Biochemist: The target is bacterial large ribosomal subunit protein uL29: MTKAKDLRVLADVELEEKLEETKRELFTLRFQLATAQSTNTARLSHLKKEVARLLTLKAERDASSKDKGAGR

The starting minibinder is: PSEAERLIAEILRLIDIMKSKGALSPRMVSAARAFVEAVAALGSLPEKTRVGILKDMKAILENQLRKYEAAINN

Here is the predicted structure of the unmutated complex.
Amino acid sequence: MTKAKDLRVLADVELEEKLEETKRELFTLRFQLATAQSTNTARLSHLKKEVARLLTLKAERDASSKDKGAGR
Amino acid sequence: PSEAERLIAEILRLIDIMKSKGALSPRMVSAARAFVEAVAALGSLPEKTRVGILKDMKAILENQLRKYEAAINN
């Protein structure tokens, strides 16, 4: 039981790391596009969608954790 | 000054150097400065992420300067 709980916490950390990584990539690509260092607009669209997907998942977890103090 | 503040100063100095060498057009100079200001103004951005973005921006500009200098040496 303890190890299953530890793995669940690790998954949460990975979600936060992925969100931050994706935000960093998005900003960096926007900078490259603005300074004519890249023309990869398809990648830009992909990263925007990935950020939106990760934010939705984070919001779902935040909603669940709001209830934990009262119900658990 | 913080690591982010030092990086911002370094990036702005690099933009000025690249402008004077002709490595960035005036439009690109304006865009690069605007991106630096945006990163500095994002109050909710975690400091680690802010520093990472600034390091990426610096590396991108340094690479552009290197390519520009290689081109004028040929």
């Amino acid at each position: 039981m303890t190890k299953a709980k530890d793995l669940r916490v690790l998954a949460d950390v990975e979600l936060e790391e992925k969100l931050e990584e994706t935000k960093r990539e998005l900003f960096t690509l926007r900078f490259q596009l603005a300074t004519a260092q890249s023309t990869n607009t398809a990648r830009l669209s992909h990263l925007k969608k990935e950020v939106a997907r990760l934010l939705t998942l984070k919001a779902e977890r935040d909603a669940s954790s709001k209830d934990k103090g009262a119900g658990r | 000054p913080s690591e982010a503040e030092r990086l911002i100063a370094e990036i702005l100095r690099l933009i000025d150097i690249m402008k004077s060498k002709g490595a960035l057009s005036p439009r690109m100079v304006s865009a690069a400065r605007a991106f630096v200001e945006a990163v500095a103004a994002l109050g909710s951005l975690p400091e680690k992420t802010r520093v990472g973005i600034l390091k990426d921006m610096k590396a991108i500009l340094e690479n552009q300067l290197r390519k520009y200098e290689a081109a004028i040496n040929n």

All structures and binding effects discussed here are computed predictions, not measurements.

What does Ile60Gln + Lys67Ala do to the binder?

Structural biologist: Both sit in binder helix 3, where Ile60 rests against target Phe31, Gln32 and Gln37, and Lys67 grazes Gln37. The mutant ranks lower than the start and has no reliable pose. A polar amide may suit the target's aromatic ring poorly, though the two edits cannot be separated.

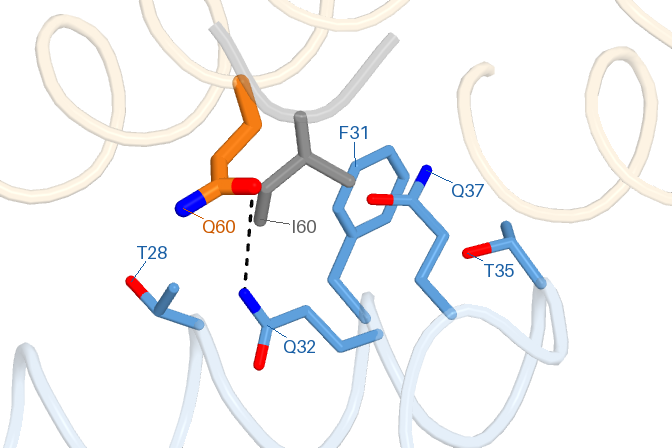
Ile60Gln near target Phe31, Gln32 and Gln37, with the old side chain gray, the new one orange and target residues blue. Only one of the repeated predictions is pictured each time, with dashes for its possible hydrogen bonds; the text counts only contacts that most of the models share.

Biochemist: What about Leu42Asp + Gln64Lys?

Structural biologist: Leu42, in a loop, has no lasting target contact; Gln64, in helix 3, hydrogen-bonds to target Gln37. The pair is predicted to be advantageous, and this mutant becomes the incumbent. Lys64 lies along target Thr35 and Gln37 and hydrogen-bonds to the Thr35 backbone. Lysine's reach may help, although Asp42, which makes no steady contact either, could contribute indirectly.

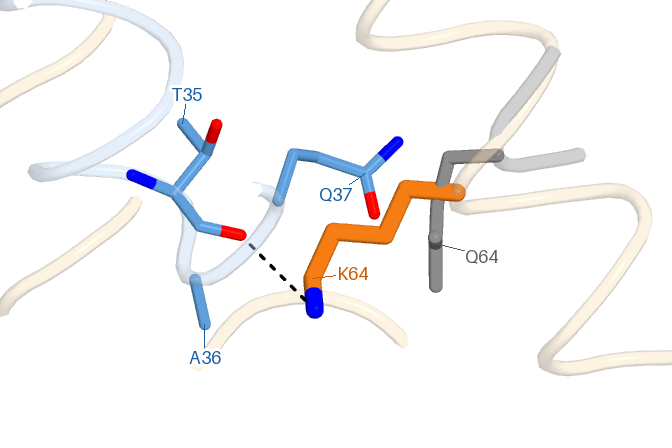
Gln64Lys beside target Thr35, Ala36 and Gln37.

Biochemist: And Asp56Ala + Ile60Val on that incumbent?

Structural biologist: Asp56, in helix 3, forms a salt bridge with target Arg24 and a hydrogen bond with Thr28, a turn from where binder Ile60 meets target Phe31. This combination is predicted to be damaging. Val60 keeps its neighbours, but Ala56 merely touches target Thr28, and binder Gly52 loses its backbone hydrogen bond to Arg24. Dismantling that polar network is the likely cost.

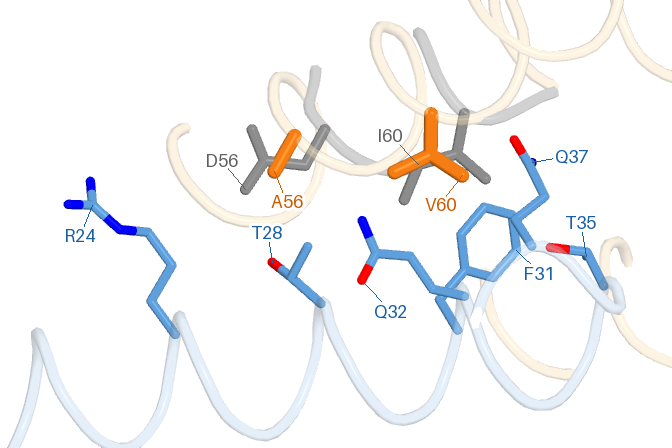
Asp56Ala + Ile60Val with target Arg24, Thr28, Phe31 and Gln37.

Biochemist: How does Met57Tyr fare?

Structural biologist: Met57, in helix 3, leans on target Phe31. The mutant ranks far lower, and its placement is uncertain. A rigid aromatic ring probably cannot fit where flexible methionine does.

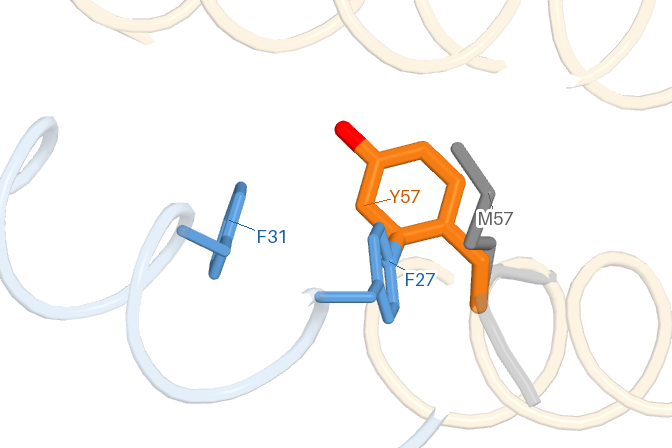
Met57Tyr near target Phe27 and Phe31, with the old binder laid onto the new pose.

Biochemist: What happens with Met57Phe + Asn63Thr?

Structural biologist: Besides that methionine against target Phe31, this changes Asn63, which brushes target Gln37 from helix 3. The prediction is strongly deleterious, with no dependable pose. Asn63Thr may contribute, but the resemblance to the tyrosine mutant suggests trouble with the ring itself, with or without a hydroxyl.

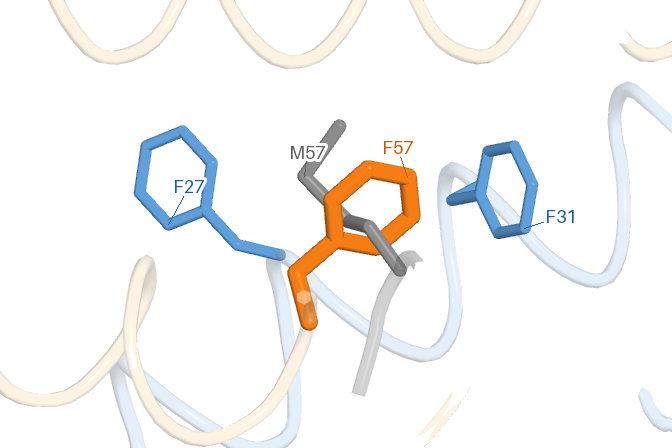
Met57Phe beside target Phe27 and Phe31.

Biochemist: And Met57Glu?

Structural biologist: The same contact with target Phe31 is at stake, and the edit is predicted to be severely damaging. No trustworthy pose emerges. Burying a charge is generally costly, so together these mutants suggest that position 57 needs both flexibility and nonpolar character.

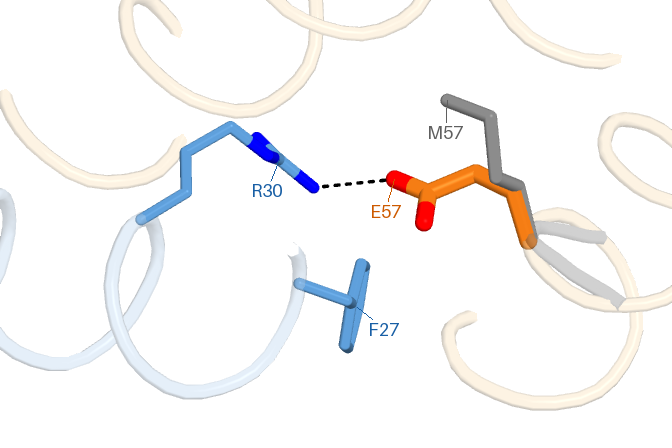
Met57Glu near target Phe27 and Arg30, with the old binder overlaid on the new pose.

Biochemist: What comes of Phe35Trp + Ile60Met?

Structural biologist: Phe35, in helix 2, spans target Phe27, Arg30, Phe31 and Ala34; binder Ile60 also meets Phe31. The pair is predicted to be neutral, so the incumbent stays. Trp35 keeps only target Phe27 and Arg30, while Met60 reaches target Thr28, which binder Asp56 releases. Gains and losses may cancel.

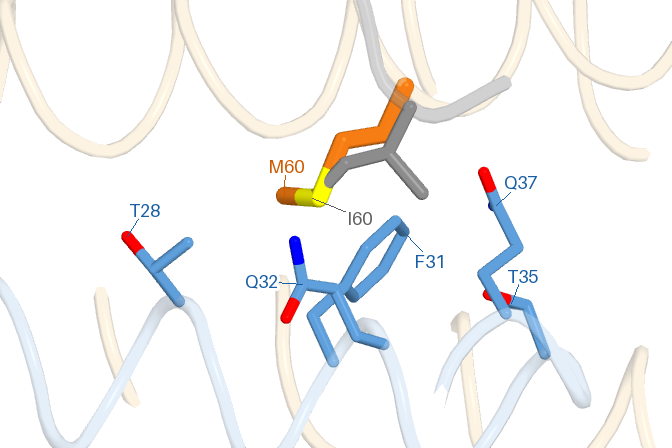
Ile60Met among target Thr28, Phe31, Gln32 and Gln37.

Biochemist: How about Ile53Ala + Leu61Tyr?

Structural biologist: In helix 3, Ile53 lies against target Arg24 and Phe27, and Leu61 against target Phe31. This mutant ranks lower. The binder shifts, with Tyr61 hydrogen-bonding to the backbone of target Ala34, while Ala53 no longer reaches target Arg24 and binder Asp56 loses its salt bridge. The new bond apparently cannot repay those losses.

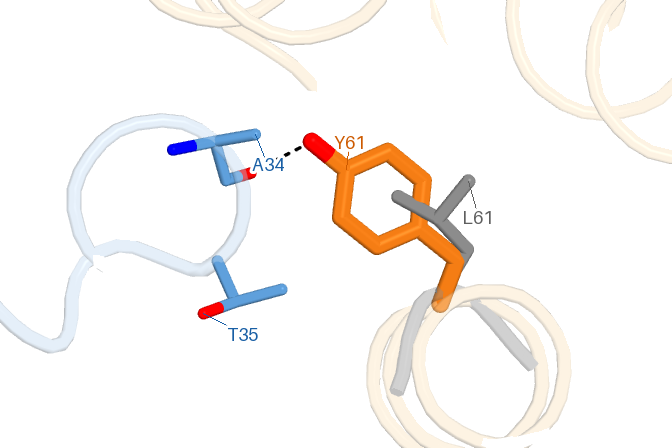
Leu61Tyr near target Ala34 and Thr35, with the old binder superimposed on the new pose.

Biochemist: What does Ile53Arg + Ile60Tyr give?

Structural biologist: These isoleucines cover target Phe27 and Phe31, respectively. Replacing both is predicted to be highly deleterious, and leaves the pose unresolved. Arginine might repel target Arg24, and tyrosine might crowd the interface.

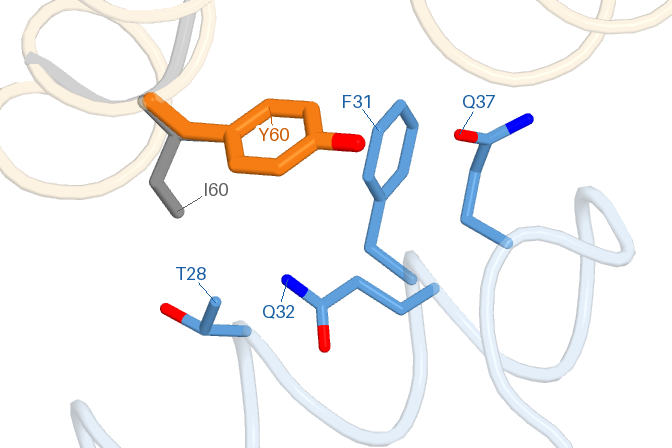
Ile60Tyr near target Thr28, Phe31 and Gln32, with the old binder laid onto the new pose.

Biochemist: And Val39Leu?

Structural biologist: Val39, in helix 2, touches target Phe27. The edit is predicted to be tolerated, ranking about level, and is not kept. Leucine meets the same ring, suggesting room for an extra carbon but little reward.

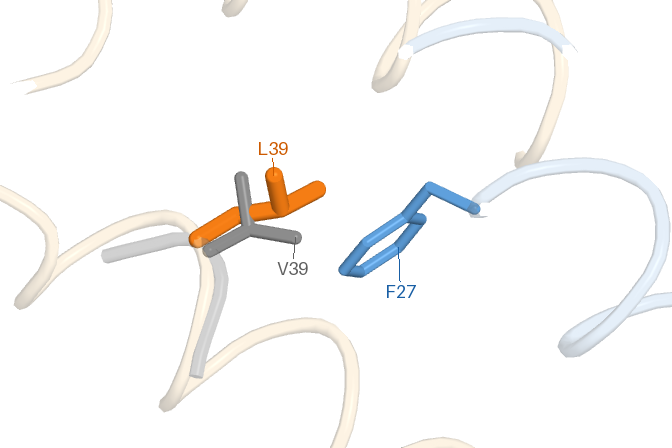
Val39Leu beside target Phe27.

Biochemist: Where does Ile60Met + Lys64Phe land?

Structural biologist: Ile60 contacts target Phe31, Gln32 and Gln37, and Lys64 bonds to the backbone of target Thr35. The mutant ranks far lower, without a credible pose. Methionine at 60 is tolerated alongside Phe35Trp, so suspicion falls on Phe64, whose side chain cannot donate that hydrogen bond, though the edit is not isolated.

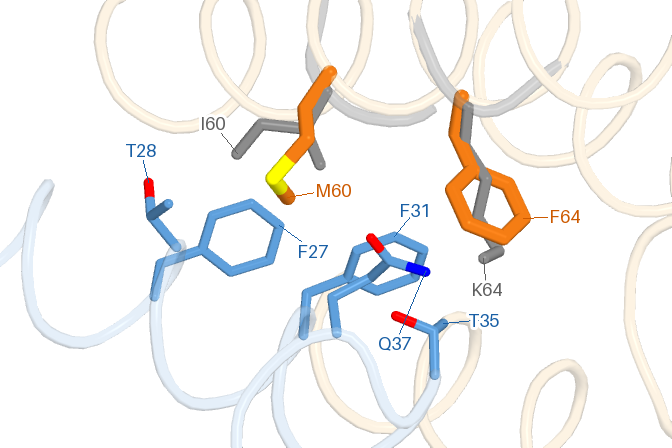
Ile60Met + Lys64Phe near target Phe31, Thr35 and Gln37, with the old binder overlaid on the new pose.

Biochemist: What about Ala32Leu + Lys67Ile?

Structural biologist: Ala32, in helix 2, sits against target Phe31, while Lys67 skims target Gln37. The pair is predicted to be damaging. Leu32 additionally reaches target Ala34 and Thr35, but Ile67 has no steady partner, and binder Ile60 and Lys64 lose their packing against Gln37. Extra bulk at 32 may wedge that end away.

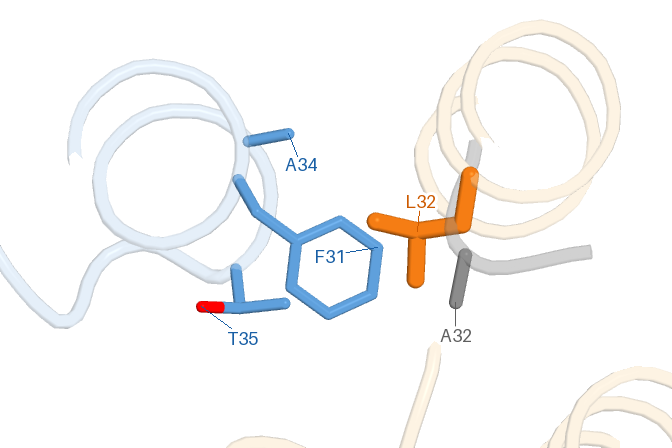
Ala32Leu with target Phe31, Ala34 and Thr35.

Biochemist: And Met18Ala + Pro46Phe?

Structural biologist: Met18, in helix 1, makes no persistent target contact; Pro46, in a loop, touches target Glu20. This mutant ranks higher, and both edits join the incumbent. Phe46 stretches across target Glu16 and Glu20, plausibly covering their nonpolar stems, although binder Phe35 lets go of target Ala34. Ala18 stays off the interface, and its share is unknown.

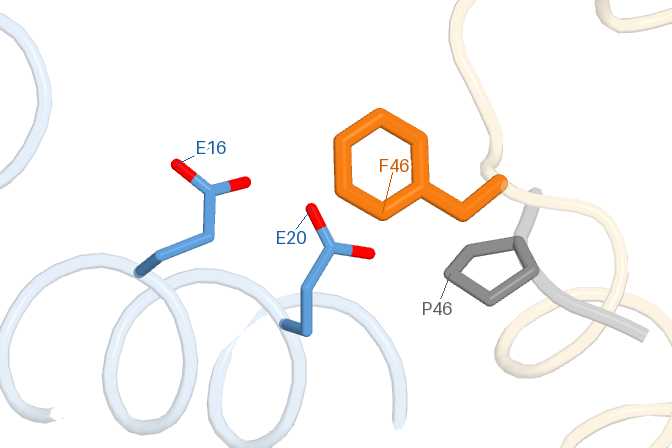
Pro46Phe beside target Glu16 and Glu20.

Biochemist: How does Thr49Ser + Leu61Tyr compare?

Structural biologist: Thr49, early in helix 3, hydrogen-bonds to target Glu20, and Leu61 meets target Phe31. The result is predicted to be very damaging, with no settled pose. Serine retains a hydroxyl, and both mutants containing Tyr61 rank lower, which hints at the tyrosine without proving it responsible.

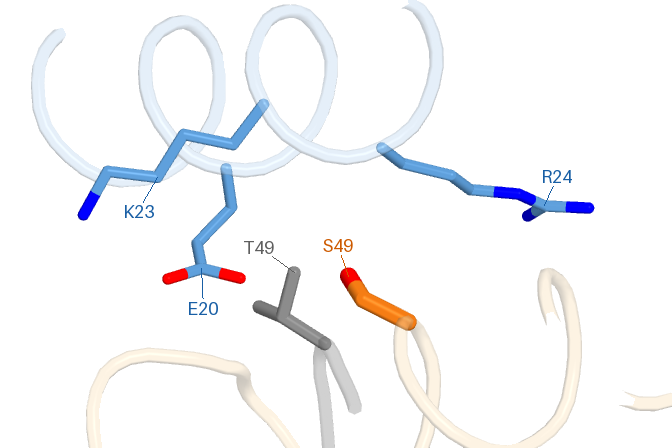
Thr49Ser near target Glu20, Lys23 and Arg24.

Biochemist: What does Phe35Glu do?

Structural biologist: Phe35 now lies against target Phe27, Arg30 and Phe31. The edit is predicted to be beneficial and is carried forward. Glu35 still touches target Arg30 and Phe31 and forms a salt bridge with the arginine. Binder Ala31 also gains contact with target Ala34, and binder Leu45 with target Lys23. A complementary charge seems to suit this spot better than a ring.

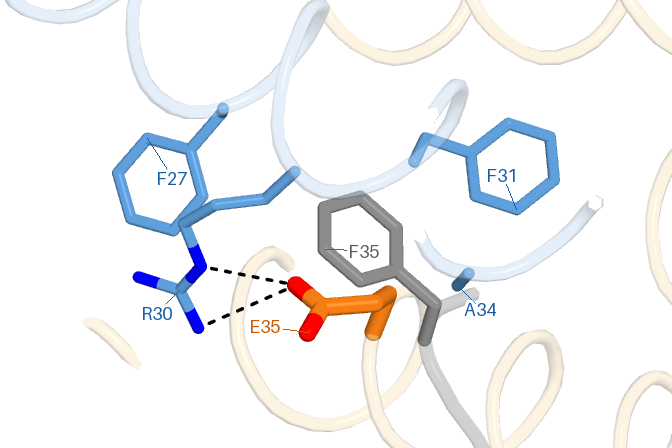
Phe35Glu among target Phe27, Arg30, Phe31 and Ala34.

Biochemist: And Ala32Leu + Leu45Arg?

Structural biologist: Ala32 faces target Phe31, and loop residue Leu45 rests on target Lys23 and Phe27. The mutant ranks far below the incumbent. Arg45 trades that packing for a salt bridge with target Glu16, but approaches the like charge of target Lys58. Leu32 again reaches target Ala34 and Thr35, apparently displacing binder Leu24, Met28 and Ala31 from them. Either edit could be costly.

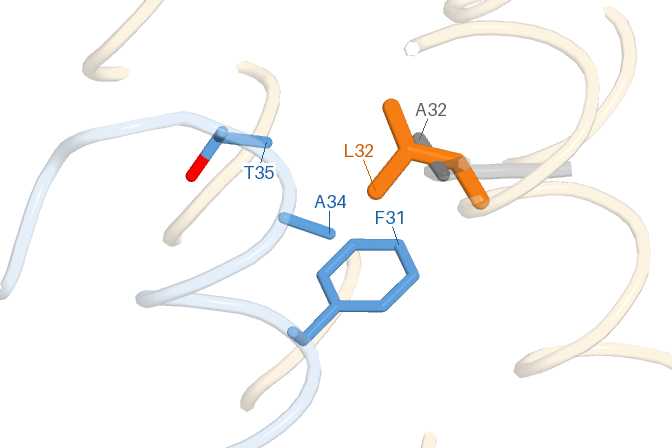
Ala32Leu beside target Phe31, Ala34 and Thr35.

Biochemist: What happens with Ala32Tyr + Ile60Met?

Structural biologist: Both original residues touch target Phe31, and changing them is predicted to be strongly deleterious. Met60 keeps the isoleucine's partners and Tyr32 hydrogen-bonds to target Gln37, but binder Leu61 loses target Phe31 and binder Lys64 loses Gln37. Crowding would fit all the mutants that enlarge position 32, though each carries a second edit.

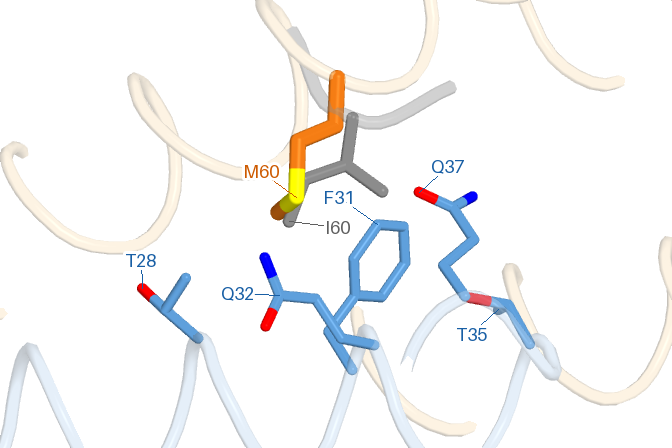
Ile60Met near target Phe31, Gln32 and Gln37.

Biochemist: How about Leu45Phe + Lys64Glu?

Structural biologist: Leu45 covers target Lys23 and Phe27, and Lys64 now simply lies against target Gln37. This pair ranks much lower. Phe45 keeps the same neighbours and Glu64 hydrogen-bonds to that glutamine, while binder Ser44 loses a backbone hydrogen bond to target Lys23. These modest changes do not explain so large a drop.

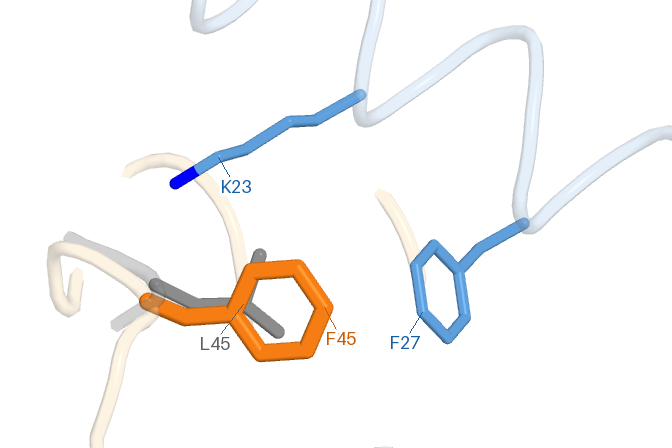
Leu45Phe with target Lys23 and Phe27.

Biochemist: And Thr49His?

Structural biologist: In the incumbent, Thr49 only brushes target Glu20 and Arg24. Histidine is predicted to be deleterious. It hydrogen-bonds to Glu20, but binder Phe46 loses target Glu16 and Glu20, and binder Leu45 loses target Lys23. The larger side chain probably displaces the neighbouring loop.

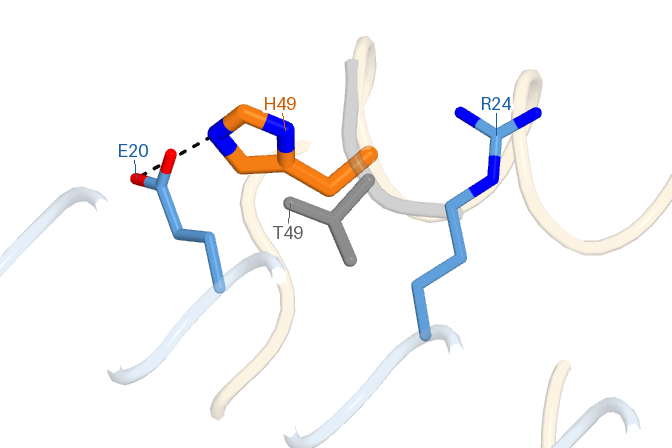
Thr49His beside target Glu20 and Arg24.

Biochemist: Which design ranks highest overall?

Structural biologist: The one carrying Met18Ala + Phe35Glu + Leu42Asp + Pro46Phe + Gln64Lys, which ranks far above the start and has a confidently predicted interface: PSEAERLIAEILRLIDIAKSKGALSPRMVSAARAEVEAVAADGSLFEKTRVGILKDMKAILENKLRKYEAAINN

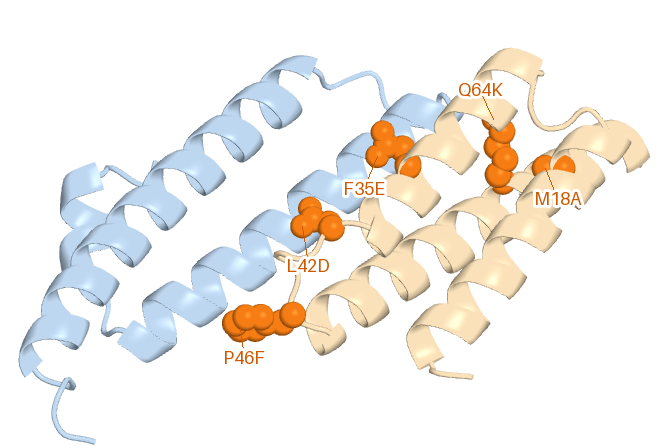
The final complex, with the target pale blue, the binder pale orange and side chains that differ from the start as orange spheres.

Biochemist: So what does this target want from a binder?

Structural biologist: The predictions favor aliphatic side chains around two target rings. Phe31 is enclosed by binder Ala32, Met57, Ile60 and Leu61, and target Phe27 by binder Val39, Leu45 and Ile53. Position 32 seems best kept small, and 57 flexible and nonpolar.

Around that core, they favor acids facing the target's arginines: binder Glu35 for Arg30, and binder Asp56 for Arg24 and nearby Thr28. At the edges, binder Ser44 bonds to target Lys23, Phe46 covers target Glu16 and Glu20, and Lys64 meets target Gln37. Of the retained edits, only Phe35Glu has its predicted benefit isolated.

They disfavor aromatic rings or glutamate at 57 and histidine at 49. Less certainly, because those edits come in pairs, they disfavor bulk at 32, tyrosine at 61, glutamine or tyrosine at 60, and replacing Leu45, Ile53 or Asp56. A new hydrogen bond or salt bridge is expected to help most when the surrounding packing survives.